User: I'm looking at a 68-residue minibinder against an SsgA family sporulation/cell division regulator from Streptosporangiaceae, perhaps one domain of it. How does the starting design sit?
Target sequence: MSTVSRRIALWSEGEGDHRPLPALISYVSTDPYCLRLAFLGANGRVTVEWEFARELLVFGLITAVGDGDVRIEPALRDEDLDLGVRIALVPDSIDEAFTLWTSSAPLWRFLRDTYALVSLGAESCLLDVDAAINRLLADPGEVGT
Starting binder sequence: MKFDLKDKSLTKKEKIIKLNEYFKEIFEQGLEYREKHKDDPEGEEKYQRFLKDLIKEAFDKRLFLFDN

Predicted starting complex, target first:
Amino acid sequence: MSTVSRRIALWSEGEGDHRPLPALISYVSTDPYCLRLAFLGANGRVTVEWEFARELLVFGLITAVGDGDVRIEPALRDEDLDLGVRIALVPDSIDEAFTLWTSSAPLWRFLRDTYALVSLGAESCLLDVDAAINRLLADPGEVGT
Amino acid sequence: MKFDLKDKSLTKKEKIIKLNEYFKEIFEQGLEYREKHKDDPEGEEKYQRFLKDLIKEAFDKRLFLFDN
Repeated sequence: MSTVSRRIALWSEGEGDHRPLPALISYVSTDPYCLRLAFLGANGRVTVEWEFARELLVFGLITAVGDGDVRIEPALRDEDLDLGVRIALVPDSIDEAFTLWTSSAPLWRFLRDTYALVSLGAESCLLDVDAAINRLLADPGEVGT
Repeated sequence: MKFDLKDKSLTKKEKIIKLNEYFKEIFEQGLEYREKHKDDPEGEEKYQRFLKDLIKEAFDKRLFLFDN
């Protein structure tokens, strides 16, 4: 099992001078389709965690995409800032999105590192349970392999 | 691509915006291809190869701008 993780900072939209929200974005090779975005409390422990598709973040860095609880789109905040992304999260307990902004550069670097670990299109090979079962049922231990 | 990443008449922010519009156009063409060929097993395989190339190009060019 291999993991890629990066600390990132996000900002709540609509209220200005808020301090950044610290988070950990992570990818684990044994769950190759998904990312985890974990918000950190003052003690550094995870307070809430969101899971969404790796491809959703890739697409969201390019154009507006959404999948139910999570929407991601490119977003300019200010000419003094690089192009970032807006991430809208919809908690099950309320109908309103929690909208955040973050810089895109750390996310591009994070994704590059995840695709160096598990390339696009290789996710299914890591989870090929049918092939593993077939090898077991062929009983190669008695004949060969 | 409609512009040179090394064009000194463009600011870094202008280059990033233009690059994102370029990738958006290509990404949308890819989605159109995928939908048109959704019943063809070779269509999905070709789309996945295209997407891999697009993502690699996006990594290379966006990170080039961040580093330079």

Advisor: Everything here about poses and binding is inferred by computation; none of it has been observed in an experiment. In the model, two binder helices lie on the target. On the first, I16 rests on the target's L83, I17 on L76, F23 on I62, and F27 on F59 and T63. On the second, I55 meets V58, while F59, L63 and F66 gather around the target's W108. Nearby, R62 hydrogen-bonds to S104 and D67 forms a salt bridge with R109. This design is the first reference.

User: Take a double substitution on helix 1: F to V at position 23 and F to D at position 27. F23 touches the target's I62; F27 touches F59 and T63. Stronger binder, weaker binder, or no change?

Advisor: Weaker binder, by prediction, so the reference stays. The model gives no trustworthy pose, so the new contacts can't be read. A likely reason is that valine fills less space than phenylalanine and aspartate puts a charge where an aromatic ring sat, but the pair can't be separated.

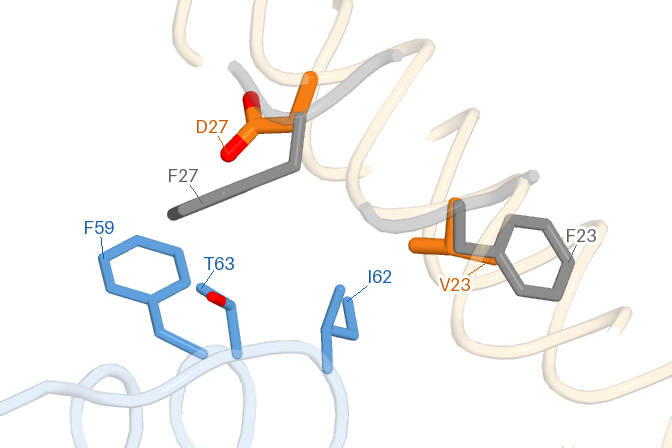
F23V and F27D near the target's F59, I62 and T63 (blue), with old side chains gray and new ones orange. Dashes in these pictures mark polar contacts in a single prediction; a bond that most other predictions lack is treated as absent in the text.

User: Next, I to L at position 16 with F to L at position 59. I16 sits on L83; F59 touches the target's W108, L111, R112 and Y115. Is the effect on affinity positive, negative, or null?

Advisor: Null, as predicted, and the reference stays. L16 keeps L83, and L59 still reaches W108 and R112, adding R109. The whole pose shifts, with contacts both gained and lost elsewhere. Leucine is also nonpolar, which may be why it substitutes acceptably at both positions.

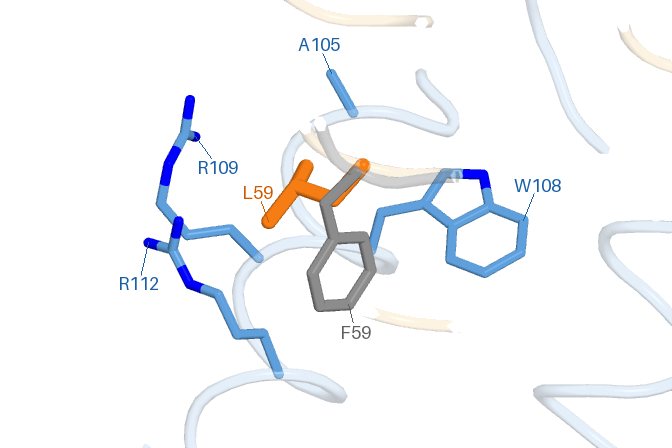
F59L beside the target's A105, W108, R109 and R112, with the old binder laid onto the new pose.

User: What about F to W at both position 23, on I62, and position 59, on W108, L111, R112 and Y115? Is this variant worse at binding the target than the reference?

Advisor: Yes, it is predicted to be worse, and the reference stays. No dependable pose emerges, so there are no new contacts to interpret. Tryptophan is larger than phenylalanine and may not fit one or both sites; the model doesn't say which.

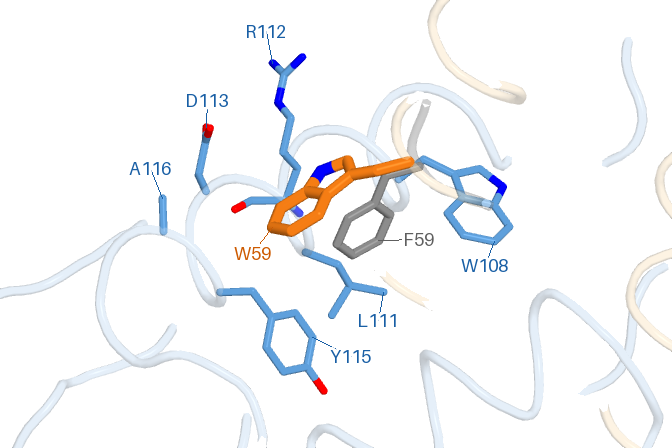
F59W near the target's W108, L111, R112, D113, Y115 and A116, laid onto the earlier pose.

User: Now Y to I at position 47 and F to Y at position 59. Y47 only grazes the target's F59, whereas the binder's F59 has the same four neighbors as before. Stronger, weaker, or no change?

Advisor: A much weaker binder is predicted, so the reference stays. Again the model can't place the variant confidently. Y59 brings a polar hydroxyl to a largely nonpolar spot, which may hurt, though the change at 47 could contribute.

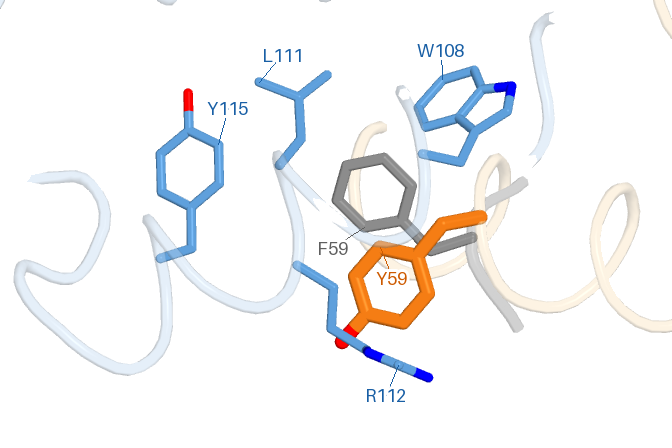
F59Y near the target's W108, L111, R112 and Y115.

User: Try I to A at position 16, which rests on L83, and F to W at position 66, which touches A105 and W108. Positive, negative, or null for affinity?

Advisor: Positive, according to the prediction, and this variant becomes the reference. A16 now just brushes D82 and L83, while W66 lies against D82 and A105. K13 also gains contact with L81 and D82. Lysine's positive charge suits D82's negative one, a plausible help, but neither substitution can claim the gain alone.

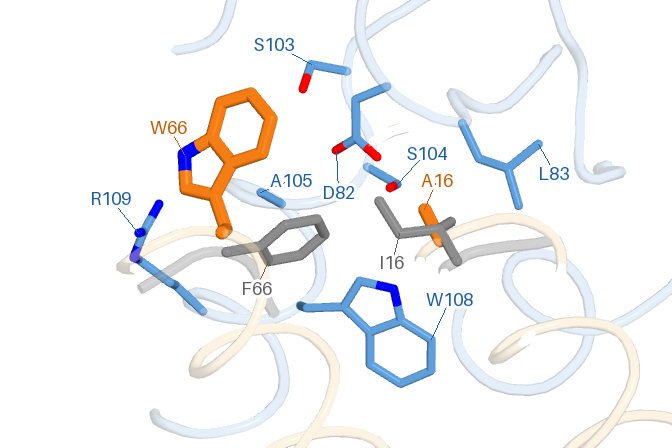
I16A and F66W near the target's D82, L83, S103, S104, A105, W108 and R109.

User: From there, F to L at position 59, still on W108, L111, R112 and Y115, plus W to Y at position 66, on D82 and A105. Is the variant worse than the reference?

Advisor: No, it is predicted to be far better, and it becomes the reference. L59 keeps W108, L111 and Y115. Y66 hydrogen-bonds to D82 and touches D82, A105 and W108, while its backbone hydrogen-bonds to R109. Elsewhere, N20 gains a hydrogen bond to the backbone of L61, and I55 reaches Y115. Tyrosine can pair an aromatic ring with a polar group, which may suit this mixed site, but the two changes arrive together.

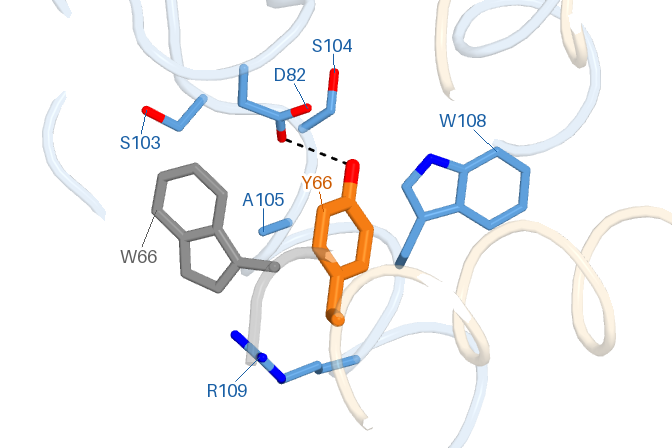
W66Y near the target's D82, S103, S104, A105, W108 and R109.

User: Consider N to L at position 20 and F to R at position 27. N20 hydrogen-bonds to the backbone of L61 and touches I62 and L83; F27 touches the target's F59, T63 and V65. Stronger, weaker, or no change?

Advisor: Weaker by a wide margin, the model predicts, so the reference stays. L20 touches I62, P74 and L83 but has no hydrogen bond, and R27 keeps only T63. Leucine's side chain can't hydrogen-bond, and arginine's charge is a poor match for F59 and V65; either could matter.

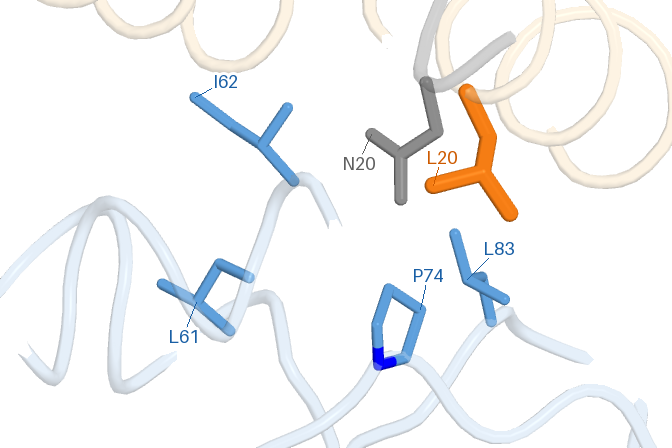
N20L, from the paired variant, near the target's L61, I62, P74 and L83.

User: And N to L at position 20 alone, giving up the same asparagine contacts? Positive, negative, or null?

Advisor: Negative is the prediction, and the reference stays. L20 sits on I62 and P74, again without the bond to L61's backbone, and K13 loses D82. The lost hydrogen bond is the likely reason. Since this single change is predicted to cost less than the pair, F27R probably did harm of its own.

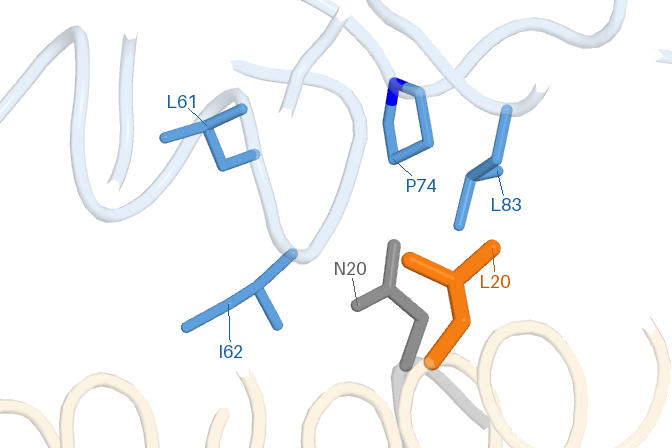
N20L as a single substitution near the target's L61, I62, P74 and L83.

User: Another single: L to F at position 54, where the leucine touches the target's F59. Is it worse than the reference?

Advisor: No, it is predicted to be better, and it becomes the reference. F54 touches I62 instead. The larger nonpolar side chain probably suits this greasy neighborhood, and here the gain belongs to one substitution.

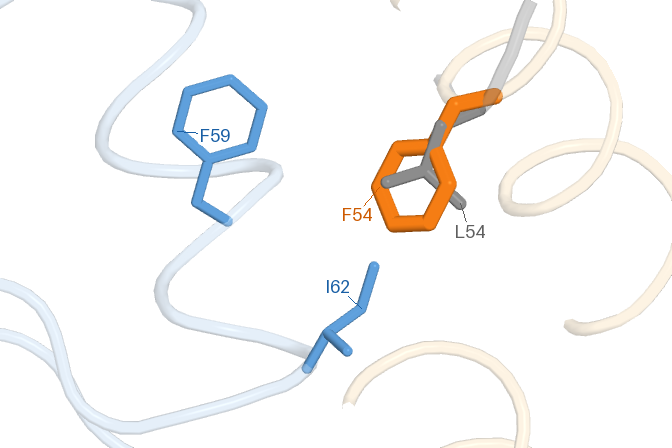
L54F near the target's F59 and I62.

User: Now N to R at position 20 and F to W at position 27. N20 hydrogen-bonds to the backbones of L61 and I62 and touches I62; F27 touches the target's F59 and T63. Which bin: stronger, weaker, or unchanged?

Advisor: Weaker, and the predicted drop is large; the reference stays. R20 moves to P74, W27 keeps T63 but not F59, and the pose shifts. R62 loses its hydrogen bond to S104 too. The loss of N20's backbone bonds may contribute, as may tryptophan's extra bulk.

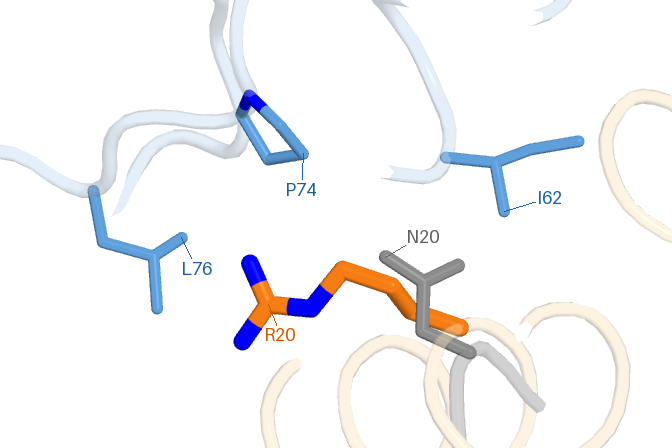
N20R near the target's I62, P74 and L76, with the old binder laid onto the new pose.

User: What of K to E at position 24, on T63, with L to Q at position 59, on W108, L111 and Y115? Positive, negative, or null?

Advisor: Strongly negative, by prediction, so the reference stays. E24 still touches T63 and hydrogen-bonds to it, but Q59 retains only W108. K13 loses D82 and its bond to the backbone of D80 as the pose shifts. A polar glutamine probably suits L59's nonpolar surroundings badly, though K24E also reverses a charge.

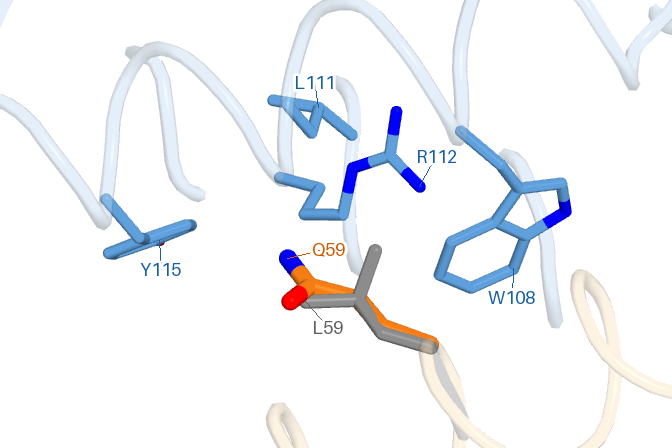
L59Q near the target's W108, L111, R112 and Y115, with the old binder laid onto the new pose.

User: Take I to L at position 17, on L76 and L83, and D to E at position 67, which forms salt bridges with R109 and R112. Is this variant worse?

Advisor: No, it is predicted to be equivalent, and the reference stays. L17 keeps L83, and E67 keeps the salt bridge with R112 but not R109. Both substitutions preserve the basic character, nonpolar and acidic, which may explain the tolerance.

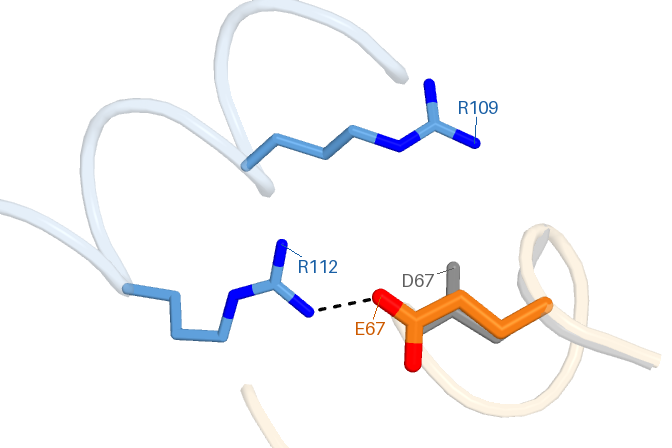
D67E near the target's R109 and R112.

User: Then D to A at position 53, which has no steady target contact, and A to I at position 58, which touches W108. Stronger, weaker, or no change?

Advisor: No change is predicted, so the reference stays. A53 still makes no steady contact, while I58 touches V58, F59, I62 and W108 of the target. Meanwhile K52 loses L120, F54 loses I62, and L59 loses L111. The larger isoleucine's gains may simply be offset by those losses.

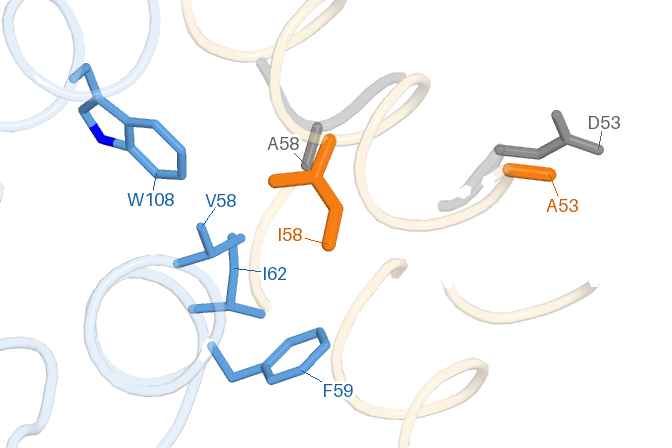
D53A and A58I near the target's V58, F59, I62 and W108.

User: How about I to Y at position 17, on L76 and L83, plus L to S at position 63, on W108, R109 and R112? Positive, negative, or null?

Advisor: Negative, with a large predicted loss; the reference stays. Y17 merely skims L83, and S63 touches only R112. The pose shifts, and the links from R62 to S104 and from D67 to R109 disappear. Serine is small and polar, so it probably replaces leucine poorly beside W108, but Y17 may share the blame.

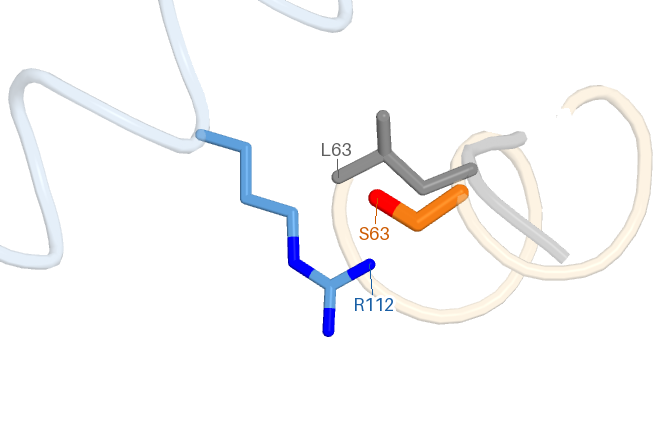
L63S near the target's R112, with the old binder laid onto the new pose.

User: Next, N to F at position 20, which hydrogen-bonds to the backbones of L61 and I62, and L to Q at position 59, on W108, L111 and Y115. Is it worse than the reference?

Advisor: Yes, it is predicted to be far worse, and the reference stays. The model finds no reliable pose, so no replacement contacts can be named. Phenylalanine's side chain can't make N20's hydrogen bonds, and glutamine is polar where leucine was not; both may count.

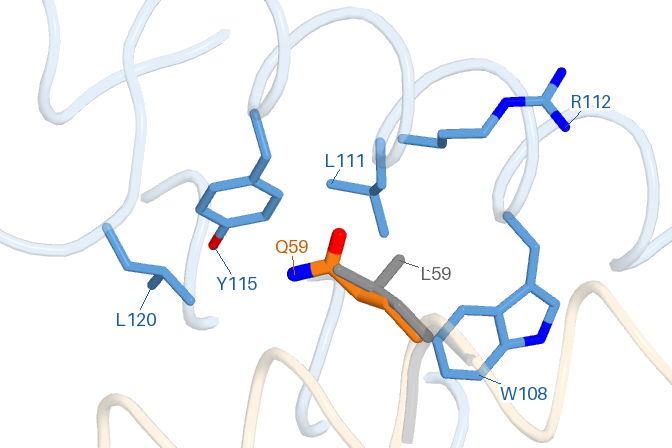
L59Q near the target's W108, L111, R112, Y115 and L120, laid onto the earlier pose.

User: Now F to Y at position 54, on I62, and R to L at position 62, which hydrogen-bonds to S104 and touches W108. Into which bin?

Advisor: Weaker binder, on the prediction, and the reference stays. Y54 still touches I62 and L62 still touches W108, but the bond to S104 is gone. K13 gains a salt bridge with D80, evidently not enough to compensate. Leucine's inability to hydrogen-bond is one likely cause; tyrosine's added polarity could be another.

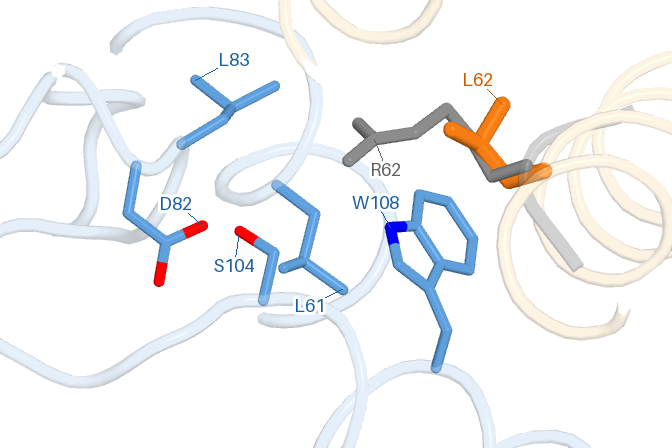
R62L near the target's L61, D82, L83, S104 and W108.

User: A single again: F to I at position 23, on I62. Is the effect positive, negative, or null?

Advisor: Negative, the model predicts, so the reference stays. I23 still touches I62, so that contact alone doesn't explain the result. The pose shifts, N20 loses its bond to L61's backbone, and I55 loses the target's F59. Isoleucine is smaller and lacks a ring, which may leave the helix less well seated.

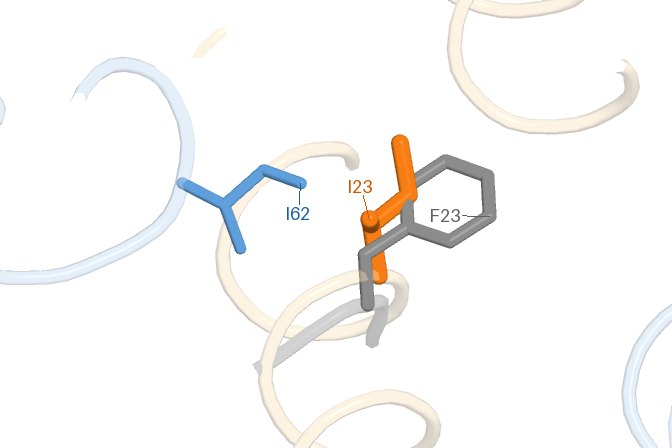
F23I near the target's I62, with the old binder laid onto the new pose.

User: And L to W at position 51, which touches the target's F59? Is this variant worse?

Advisor: No, equivalence is predicted, and the reference stays. W51 keeps the same contact with F59. Both side chains are largely nonpolar, so the site probably accepts either.

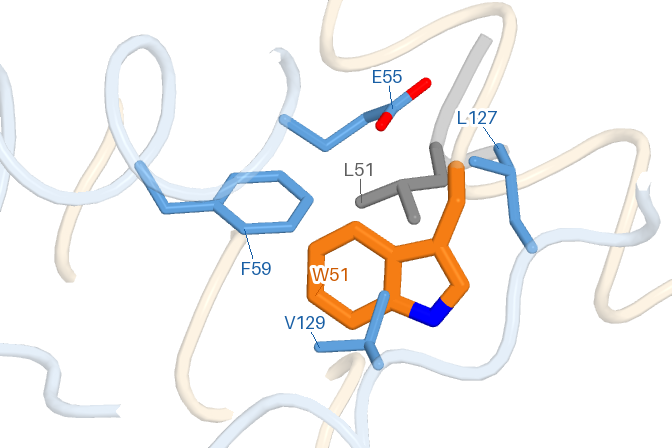
L51W near the target's E55, F59, L127 and V129.

User: Last, N to Q at position 20, with its bonds to the backbones of L61 and I62, and K to A at position 52, on L120. Stronger, weaker, or no change?

Advisor: Much weaker, by prediction; the reference stays. Q20 touches P74 rather than I62 and makes neither backbone bond, while A52 barely meets L120. K13 also loses its contacts with L81 and D82. Glutamine has the same amide as asparagine but is longer, so size may matter at 20 as well as polarity. The alanine's share is unknown.

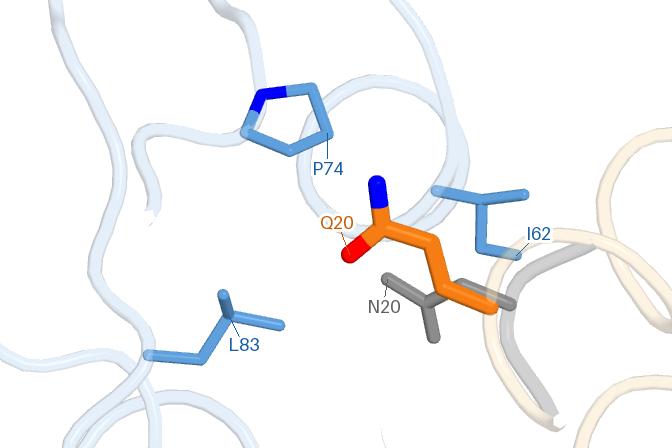
N20Q near the target's I62, P74 and L83, with the old binder laid onto the new pose.

User: Which design is best overall, then?

Advisor: The one carrying A16, F54, L59 and Y66, which has been the reference since L54F. It is predicted to bind far better than the starting design, with a confidently modelled interface.
Final binder sequence: MKFDLKDKSLTKKEKAIKLNEYFKEIFEQGLEYREKHKDDPEGEEKYQRFLKDFIKEALDKRLFLYDN

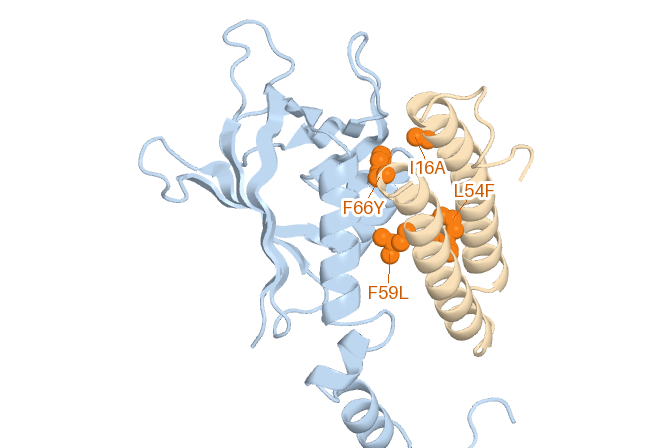
The whole final complex, with the target pale blue, the binder pale orange, and the side chains that differ from the start as orange spheres.

User: What does this target want from a binder?

Advisor: The predictions favor a nonpolar core with a few well-placed polar contacts. On helix 1, keep phenylalanine at 23, facing I62: isoleucine alone is predicted to weaken binding, and valine and tryptophan fare badly in pairs. Phenylalanine also looks best at 27, by the target's F59 and T63; aspartate, arginine and tryptophan all appear in losing pairs. Keep asparagine at 20 for its bonds to the backbones of L61 and I62. Leucine alone is predicted to be worse there, and arginine, phenylalanine and glutamine come with large losses, though always alongside another change.

On helix 2, phenylalanine at 54 is a clear predicted gain over leucine. Position 59, by W108, L111 and Y115, wants a nonpolar side chain, and leucine serves well; avoid glutamine, and be wary of tyrosine and tryptophan, all tested only in pairs. Tyrosine at 66 suits the mixed surroundings of D82, A105 and W108, though its exact share of the gain is unresolved. An acid at 67 answers R109 and R112. Leucine at 63 and arginine at 62 look worth keeping, on less certain evidence.

Some positions are forgiving: 51 takes leucine or tryptophan, and 58 seems to accept alanine or isoleucine. At 17, leucine appears to be as good as isoleucine, while tyrosine is a risk.